User: The target is bacterial phosphoribosylglycinamide formyltransferase: MLNLGFLSSHSGSNVQAIIDNVASGKLRANLCALVSNNSHAFVLERAKKANIPAFHISSHNYADPEKKIIEVFNEHNVNTVILAGYMKKVSADLIHNFSNRVLNIHPALLPKFGGEGMFGSNVHKAVIEAGEKTSGATIHLVTPNYDDGKILNQMTVPVLDNDTPETLAKRVLEIEHILYTDTLIKIANGEILIP

The starting nanobody, numbered sequentially like the target, is: QVQLVESGGGSVQAGGSLRLSCAASGTTSNIDGLGWFRQAPGKEREGVAALHTYGGFTYYADSVKGRFTVSLDNAKNTVYLQMNSLKPEDTALYYCAAILEWLEETLREKDVDYWGQGTQVTVSA

Advisor: Every structure and outcome here is a computational prediction, with no laboratory measurement behind it.

User: Does changing the binder's tyrosine 54 to phenylalanine strengthen or weaken the complex?

Advisor: It weakens the predicted complex. This CDR2 ring still lies against the target's Lys89 and Tyr146, but without its hydroxyl it cannot hydrogen-bond to the Met87 backbone, which may explain the loss. Bonds to target Tyr146 and Ser121 also disappear.

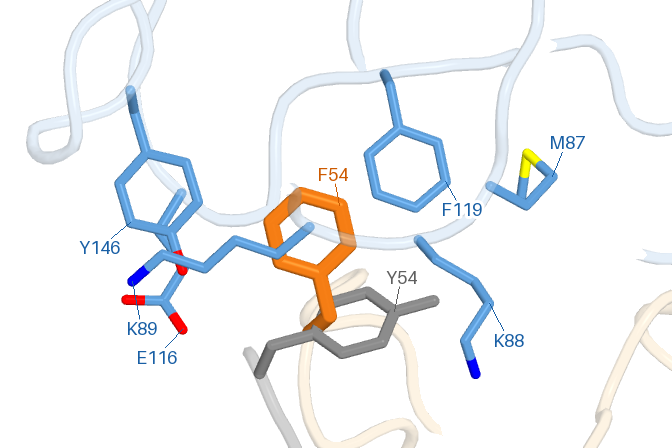
Tyrosine 54 (gray) to phenylalanine (orange), with target Met87, Lys89 and Tyr146 in blue. Only one of the repeated predictions is pictured each time, with dashes for its possible hydrogen bonds; a bond that most other predictions lack is treated as absent in the text.

User: With tyrosine 54 to arginine and leucine 103 to isoleucine, is binding tighter or looser than at the start?

Advisor: Looser, as modelled. Arg54 only grazes target Lys89 and Tyr146, where the ring rested, while Ile103 in CDR3 keeps its backbone bond to target His10. Lost aromatic packing is a plausible cause, though neither substitution is isolated.

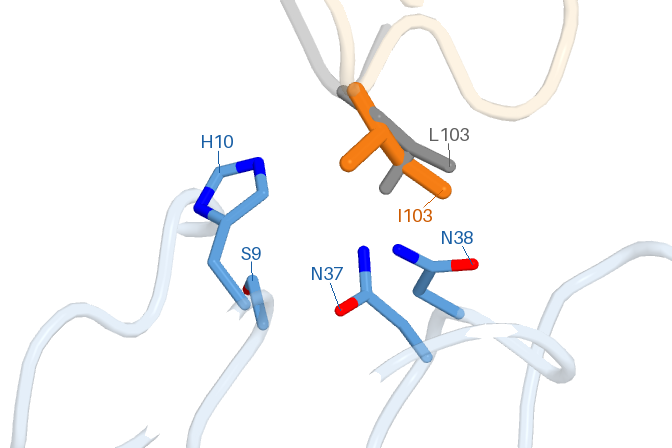
Leucine 103 to isoleucine, beside target His10 and Asn38.

User: How do aspartate 32 to serine and glycine 56 to arginine affect the bound state?

Advisor: They are predicted to stabilise it, making this the best design so far, and both carry forward. Position 32 in CDR1 gives up a salt bridge to target Lys88. In CDR2, where glycine offered almost no contact, Arg56 reaches the target's Tyr86 backbone with a hydrogen bond and lies against Met87 and Phe119.

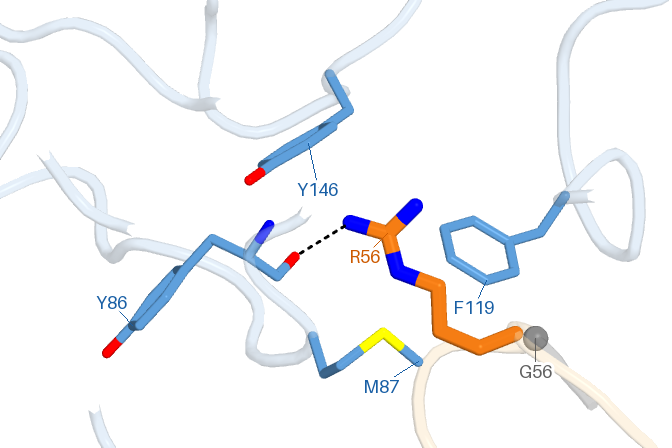
Glycine 56 to arginine, with target Tyr86, Met87 and Phe119.

User: Is leucine 100 to lysine going to make that design bind worse?

Advisor: Yes, it is expected to bind worse. Lysine meets target Ser59 and His60 as this CDR3 leucine did, but binder Asp113 loses its bond to His60, and binder Asn30 its bond to target Lys88. The spot may suit a nonpolar side chain better.

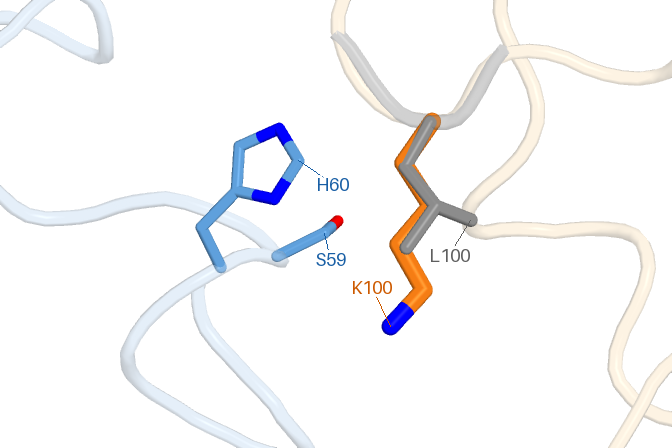
Leucine 100 to lysine, beside target Ser59 and His60.

User: Gain, loss or no change from asparagine 30 to lysine with leucine 100 to valine?

Advisor: A large predicted loss. Asn30 in CDR1 had bonded to target Ala63 and Lys88, and Leu100 had rested on Ser59 and His60. The new design cannot be placed reliably, so its contacts cannot show which substitution is responsible.

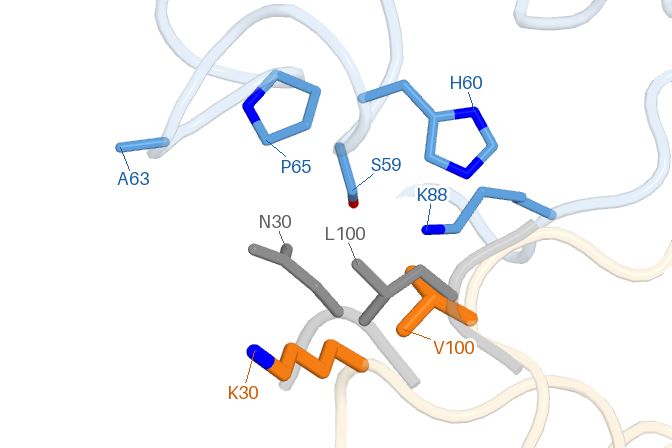
Asparagine 30 to lysine and leucine 100 to valine, near target Ser59, His60 and Ala63.

User: Classify reverting arginine 56 to glycine as affinity-enhancing, affinity-reducing or neutral.

Advisor: Affinity-reducing, by prediction. The bond to target Tyr86 and the packing against Met87 and Phe119 vanish, leaving a faint touch on Gly117. Since the binder keeps Ser32, this isolates a contribution from the arginine.

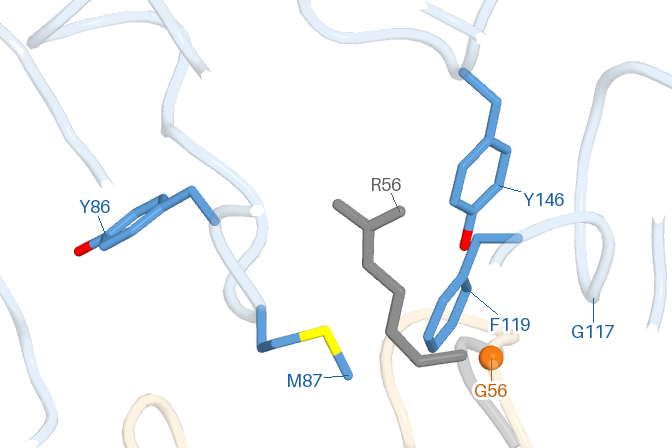
Arginine 56 to glycine, with target Tyr86, Met87, Gly117 and Phe119.

User: Does asparagine 30 to lysine alone strengthen or weaken the complex?

Advisor: Neither, in the prediction, so Asn30 stays. Lysine trades the bonds to target Ala63 and Lys88 for one to the Ser59 backbone. This tolerance suggests that the earlier loss came from Val100 or from the combination.

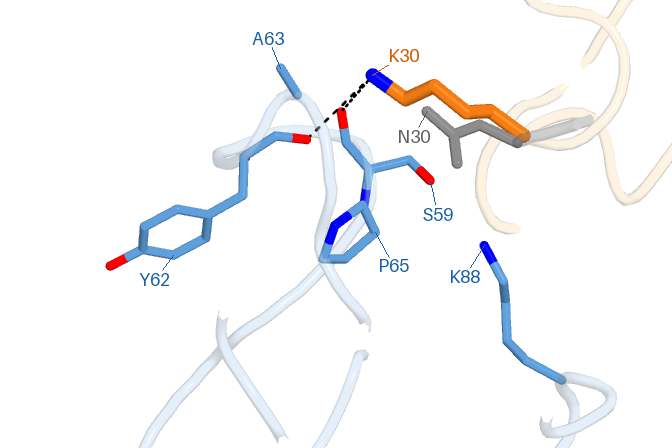
Asparagine 30 to lysine, near target Ser59, Ala63 and Lys88.

User: Does leucine 103 to proline give tighter or looser binding than the best design so far?

Advisor: Far looser predicted binding, with no dependable pose. Leu103 had touched target Asn38 and Met87 and bonded through its backbone to His10. Proline lacks an amide hydrogen and restricts the backbone, so it may disrupt that arrangement.

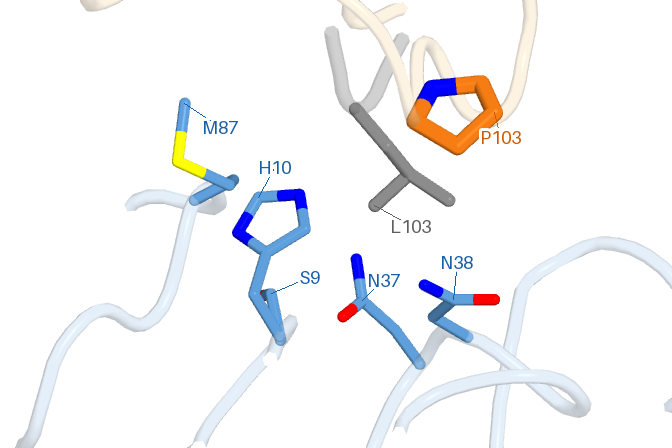
Leucine 103 to proline, overlaid on the earlier pose beside target His10, Asn38 and Met87.

User: What do histidine 52 to asparagine and glutamate 104 to tyrosine do to the bound state?

Advisor: They destabilise the modelled complex. Tyr104 in CDR3 rests on target His10, which glutamate only brushed, but position 52 in CDR2 loses its slight contact with target Met87, and binder Arg56 also leaves Met87. The new packing may not repay those losses.

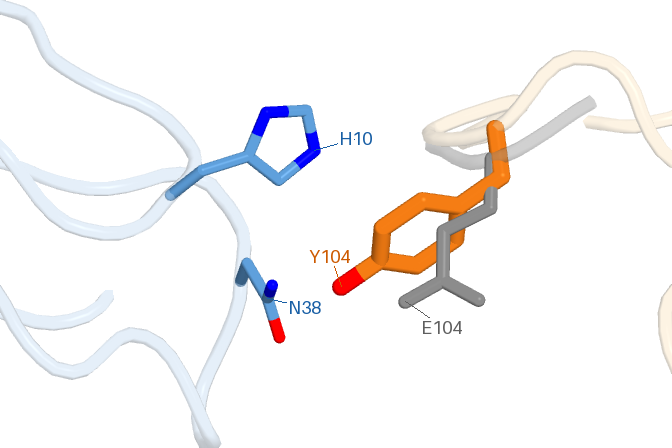
Glutamate 104 to tyrosine, beside target His10 and Asn38.

User: Will leucine 100 to glutamine make binding worse?

Advisor: Yes, far worse by prediction. Glutamine keeps contact with target Ser59 but loses His60, and neighbouring binder Glu101 no longer packs against Ser59. A polar amide seems a poor replacement for leucine's hydrocarbon surface.

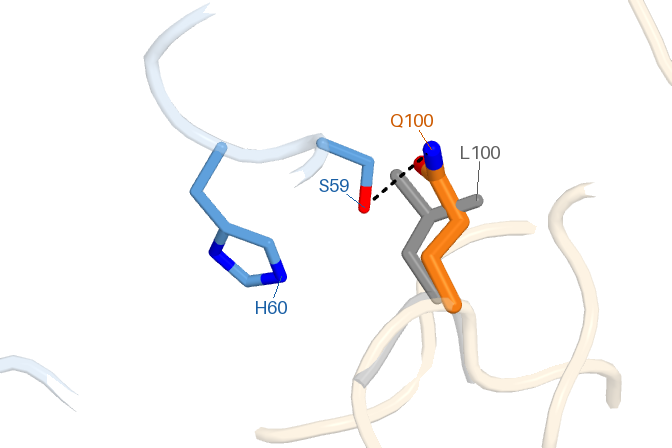
Leucine 100 to glutamine, with target Ser59 and His60.

User: Gain, loss or no change from arginine 56 to lysine?

Advisor: A large computed loss, leaving the binder's placement uncertain. Positive charge alone seems insufficient: arginine's flat guanidinium may be what allows bonding to target Tyr86 alongside packing against Met87 and Phe119. The contacts do not explain why lysine fares worse than glycine.

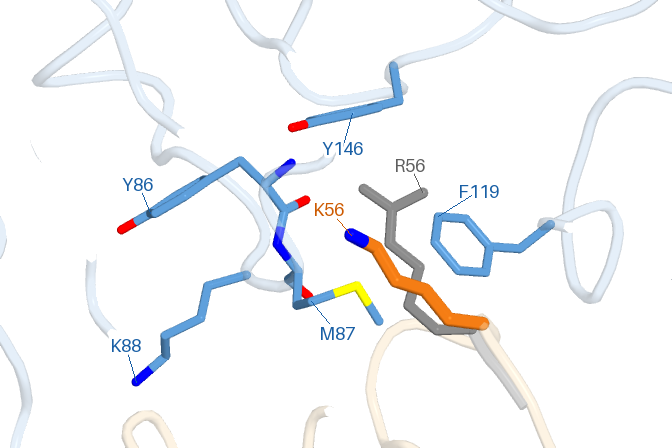
Arginine 56 to lysine, overlaid on the earlier pose near target Tyr86, Met87 and Phe119.

User: How would you classify the effect on affinity of tyrosine 54 to proline with leucine 100 to tyrosine?

Advisor: Strongly affinity-reducing in the prediction, and no trustworthy pose emerges. Proline removes the ring that met target Lys88, Lys89 and Tyr146, while Tyr100 may crowd target Ser59 and His60. Either could be responsible.

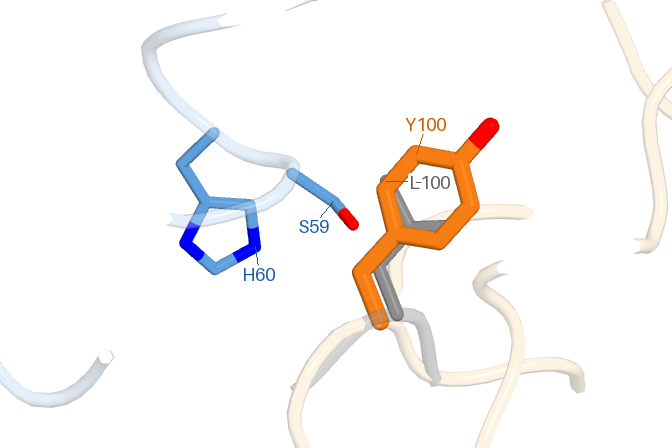
Leucine 100 to tyrosine, overlaid on the earlier pose beside target Ser59 and His60.

User: Does leucine 103 to threonine strengthen or weaken the complex?

Advisor: It greatly weakens the modelled complex. Threonine keeps the backbone bond to target His10 and adds a hydrogen bond to Asn38, but no longer reaches Met87. Nonpolar bulk appears to matter more here than an extra polar bond.

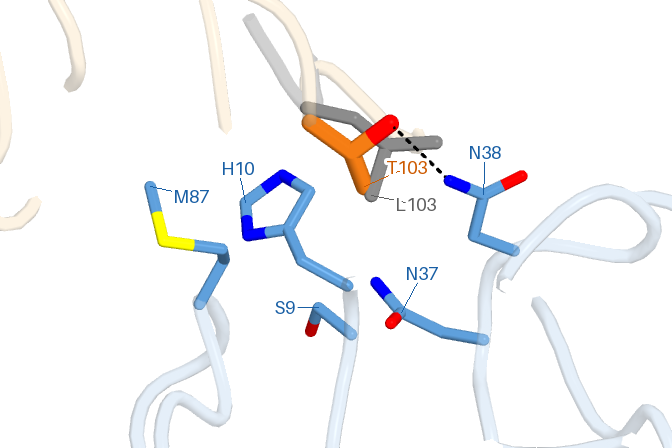
Leucine 103 to threonine, with target His10, Asn38 and Met87.

User: Is binding tighter or looser with asparagine 30 to serine and glutamate 101 to isoleucine?

Advisor: Much looser, as predicted, with no reliable placement. Glu101 in CDR3 had formed a salt bridge with target Lys88 and hydrogen bonds to Asn37 and Ser59, which isoleucine's side chain cannot make. That is the likelier cause, since position 30 tolerates lysine, but Ser30 may contribute.

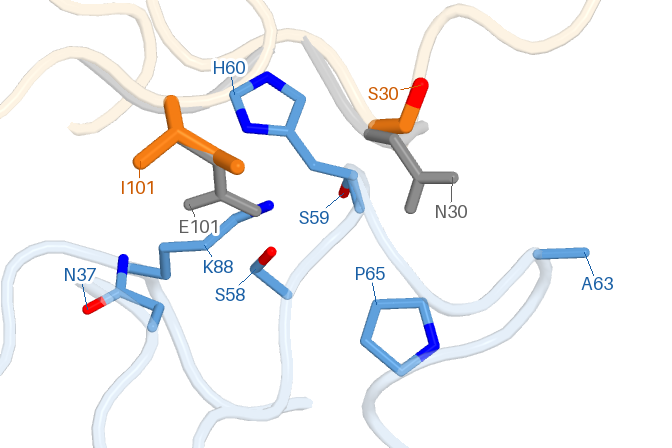
Glutamate 101 to isoleucine and asparagine 30 to serine, near target Asn37, Ser59, Ala63 and Lys88.

User: How does glycine 55 to arginine affect the bound state?

Advisor: It stabilises the predicted complex and carries forward. Glycine only skimmed target Glu116 and Gly117, whereas Arg55 takes over the Tyr86 backbone bond and Phe119 packing from binder Arg56. That neighbour now forms a salt bridge with target Glu116, so each arginine has its own role.

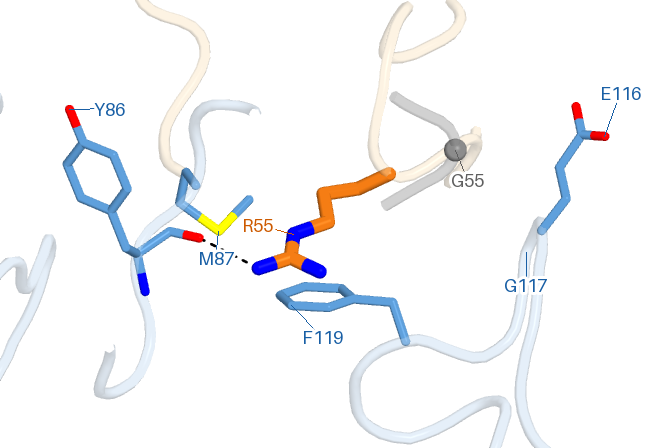
Glycine 55 to arginine, with target Tyr86, Glu116 and Phe119.

User: Will that design bind worse with tyrosine 54 to phenylalanine and tryptophan 102 to tyrosine?

Advisor: No, it is predicted to bind better, and both are kept. Phe54 retains packing against target Lys88, Lys89 and Tyr146 but loses the backbone bond to Tyr146. Tyr102 in CDR3, like tryptophan, hardly meets target Met87, yet binder His52 now bonds to Met87's backbone and joins Arg55 in packing against it. Phe54 alone hurt the starting design, so the difference may lie in Tyr102 or the substitutions kept since.

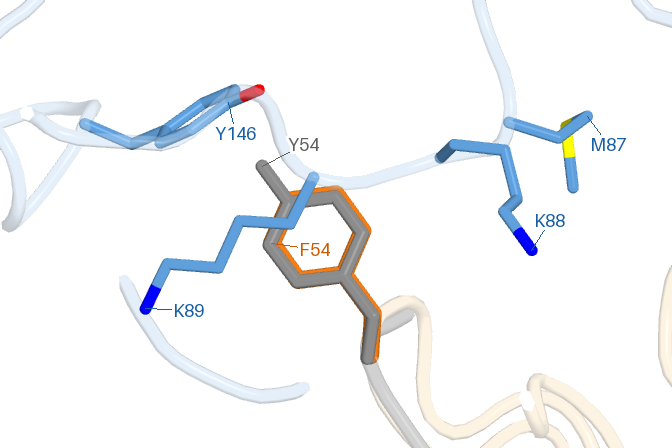
Tyrosine 54 to phenylalanine, with target Met87, Lys88, Lys89 and Tyr146.

User: Gain, loss or no change from aspartate 113 to glycine?

Advisor: A predicted loss against the best design so far. This CDR3 aspartate had hydrogen-bonded to target His60, while glycine makes no lasting contact. Binder Asn30 and Leu100 also lose backbone bonds to target Lys88, suggesting that Asp113 helps position the loops.

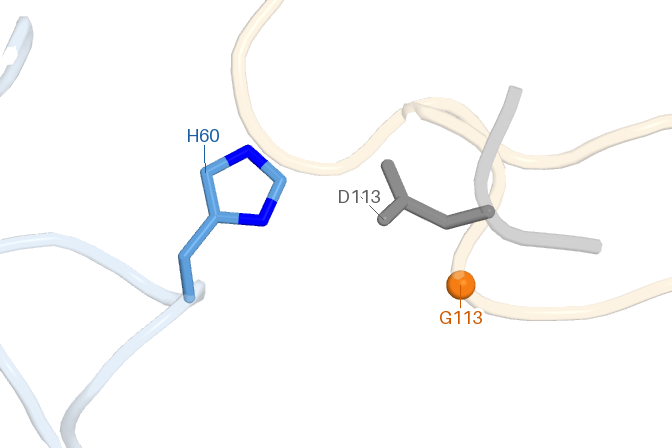
Aspartate 113 to glycine, beside target His60.

User: Is serine 32 to threonine with leucine 100 to isoleucine affinity-enhancing, affinity-reducing or neutral?

Advisor: Strongly affinity-reducing, as computed. Thr32 loses serine's faint contact with target Lys88. Ile100 still meets target Ser59 and His60 but drops its backbone bond to Lys88, and binder Asn30 and Glu101 lose bonds too. Both new side chains branch near the backbone, which may disturb the fit.

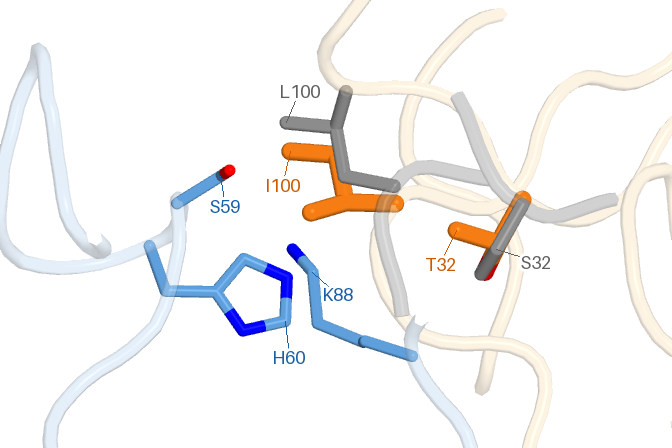
Leucine 100 to isoleucine and serine 32 to threonine, near target Ser59, His60 and Lys88.

User: Which design is best overall?

Advisor: The one carrying Ser32, Phe54, Arg55, Arg56 and Tyr102. It is predicted to bind far better than the start, with a confidently modelled interface: QVQLVESGGGSVQAGGSLRLSCAASGTTSNISGLGWFRQAPGKEREGVAALHTFRRFTYYADSVKGRFTVSLDNAKNTVYLQMNSLKPEDTALYYCAAILEYLEETLREKDVDYWGQGTQVTVSA

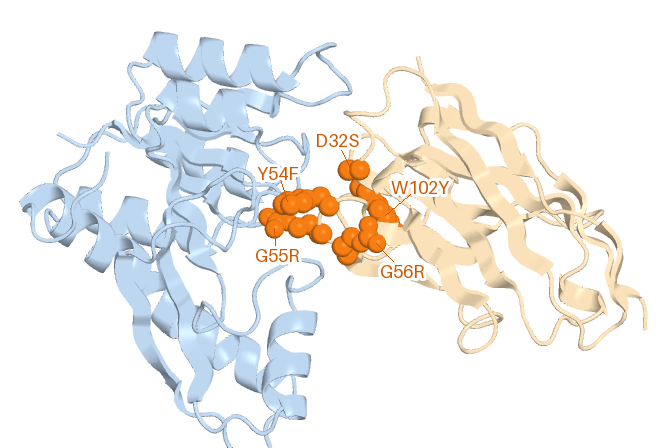
The final complex, with the target pale blue, the binder pale orange and the substituted side chains as orange spheres.

User: What does this target want from a binder?

Advisor: In CDR3, the predictions favour leucine at 100 against target Ser59 and His60, glutamate at 101 for Lys88, Asn37 and Ser59, leucine at 103 spanning His10, Asn38 and Met87, and aspartate at 113 for His60. In CDR2, they favour histidine at 52 by target Met87, an aromatic ring at 54 against Lys89 and Tyr146, and arginines at 55 and 56 for the Tyr86 backbone and Glu116. Binder position 30 accepts asparagine or lysine.

They argue against lysine or glutamine at 100, proline or threonine at 103, glycine or lysine at 56, and glycine at 113. Other shapes at 100, and removing the ring at 54 or the acid at 101, also look risky, though that evidence comes only from paired substitutions.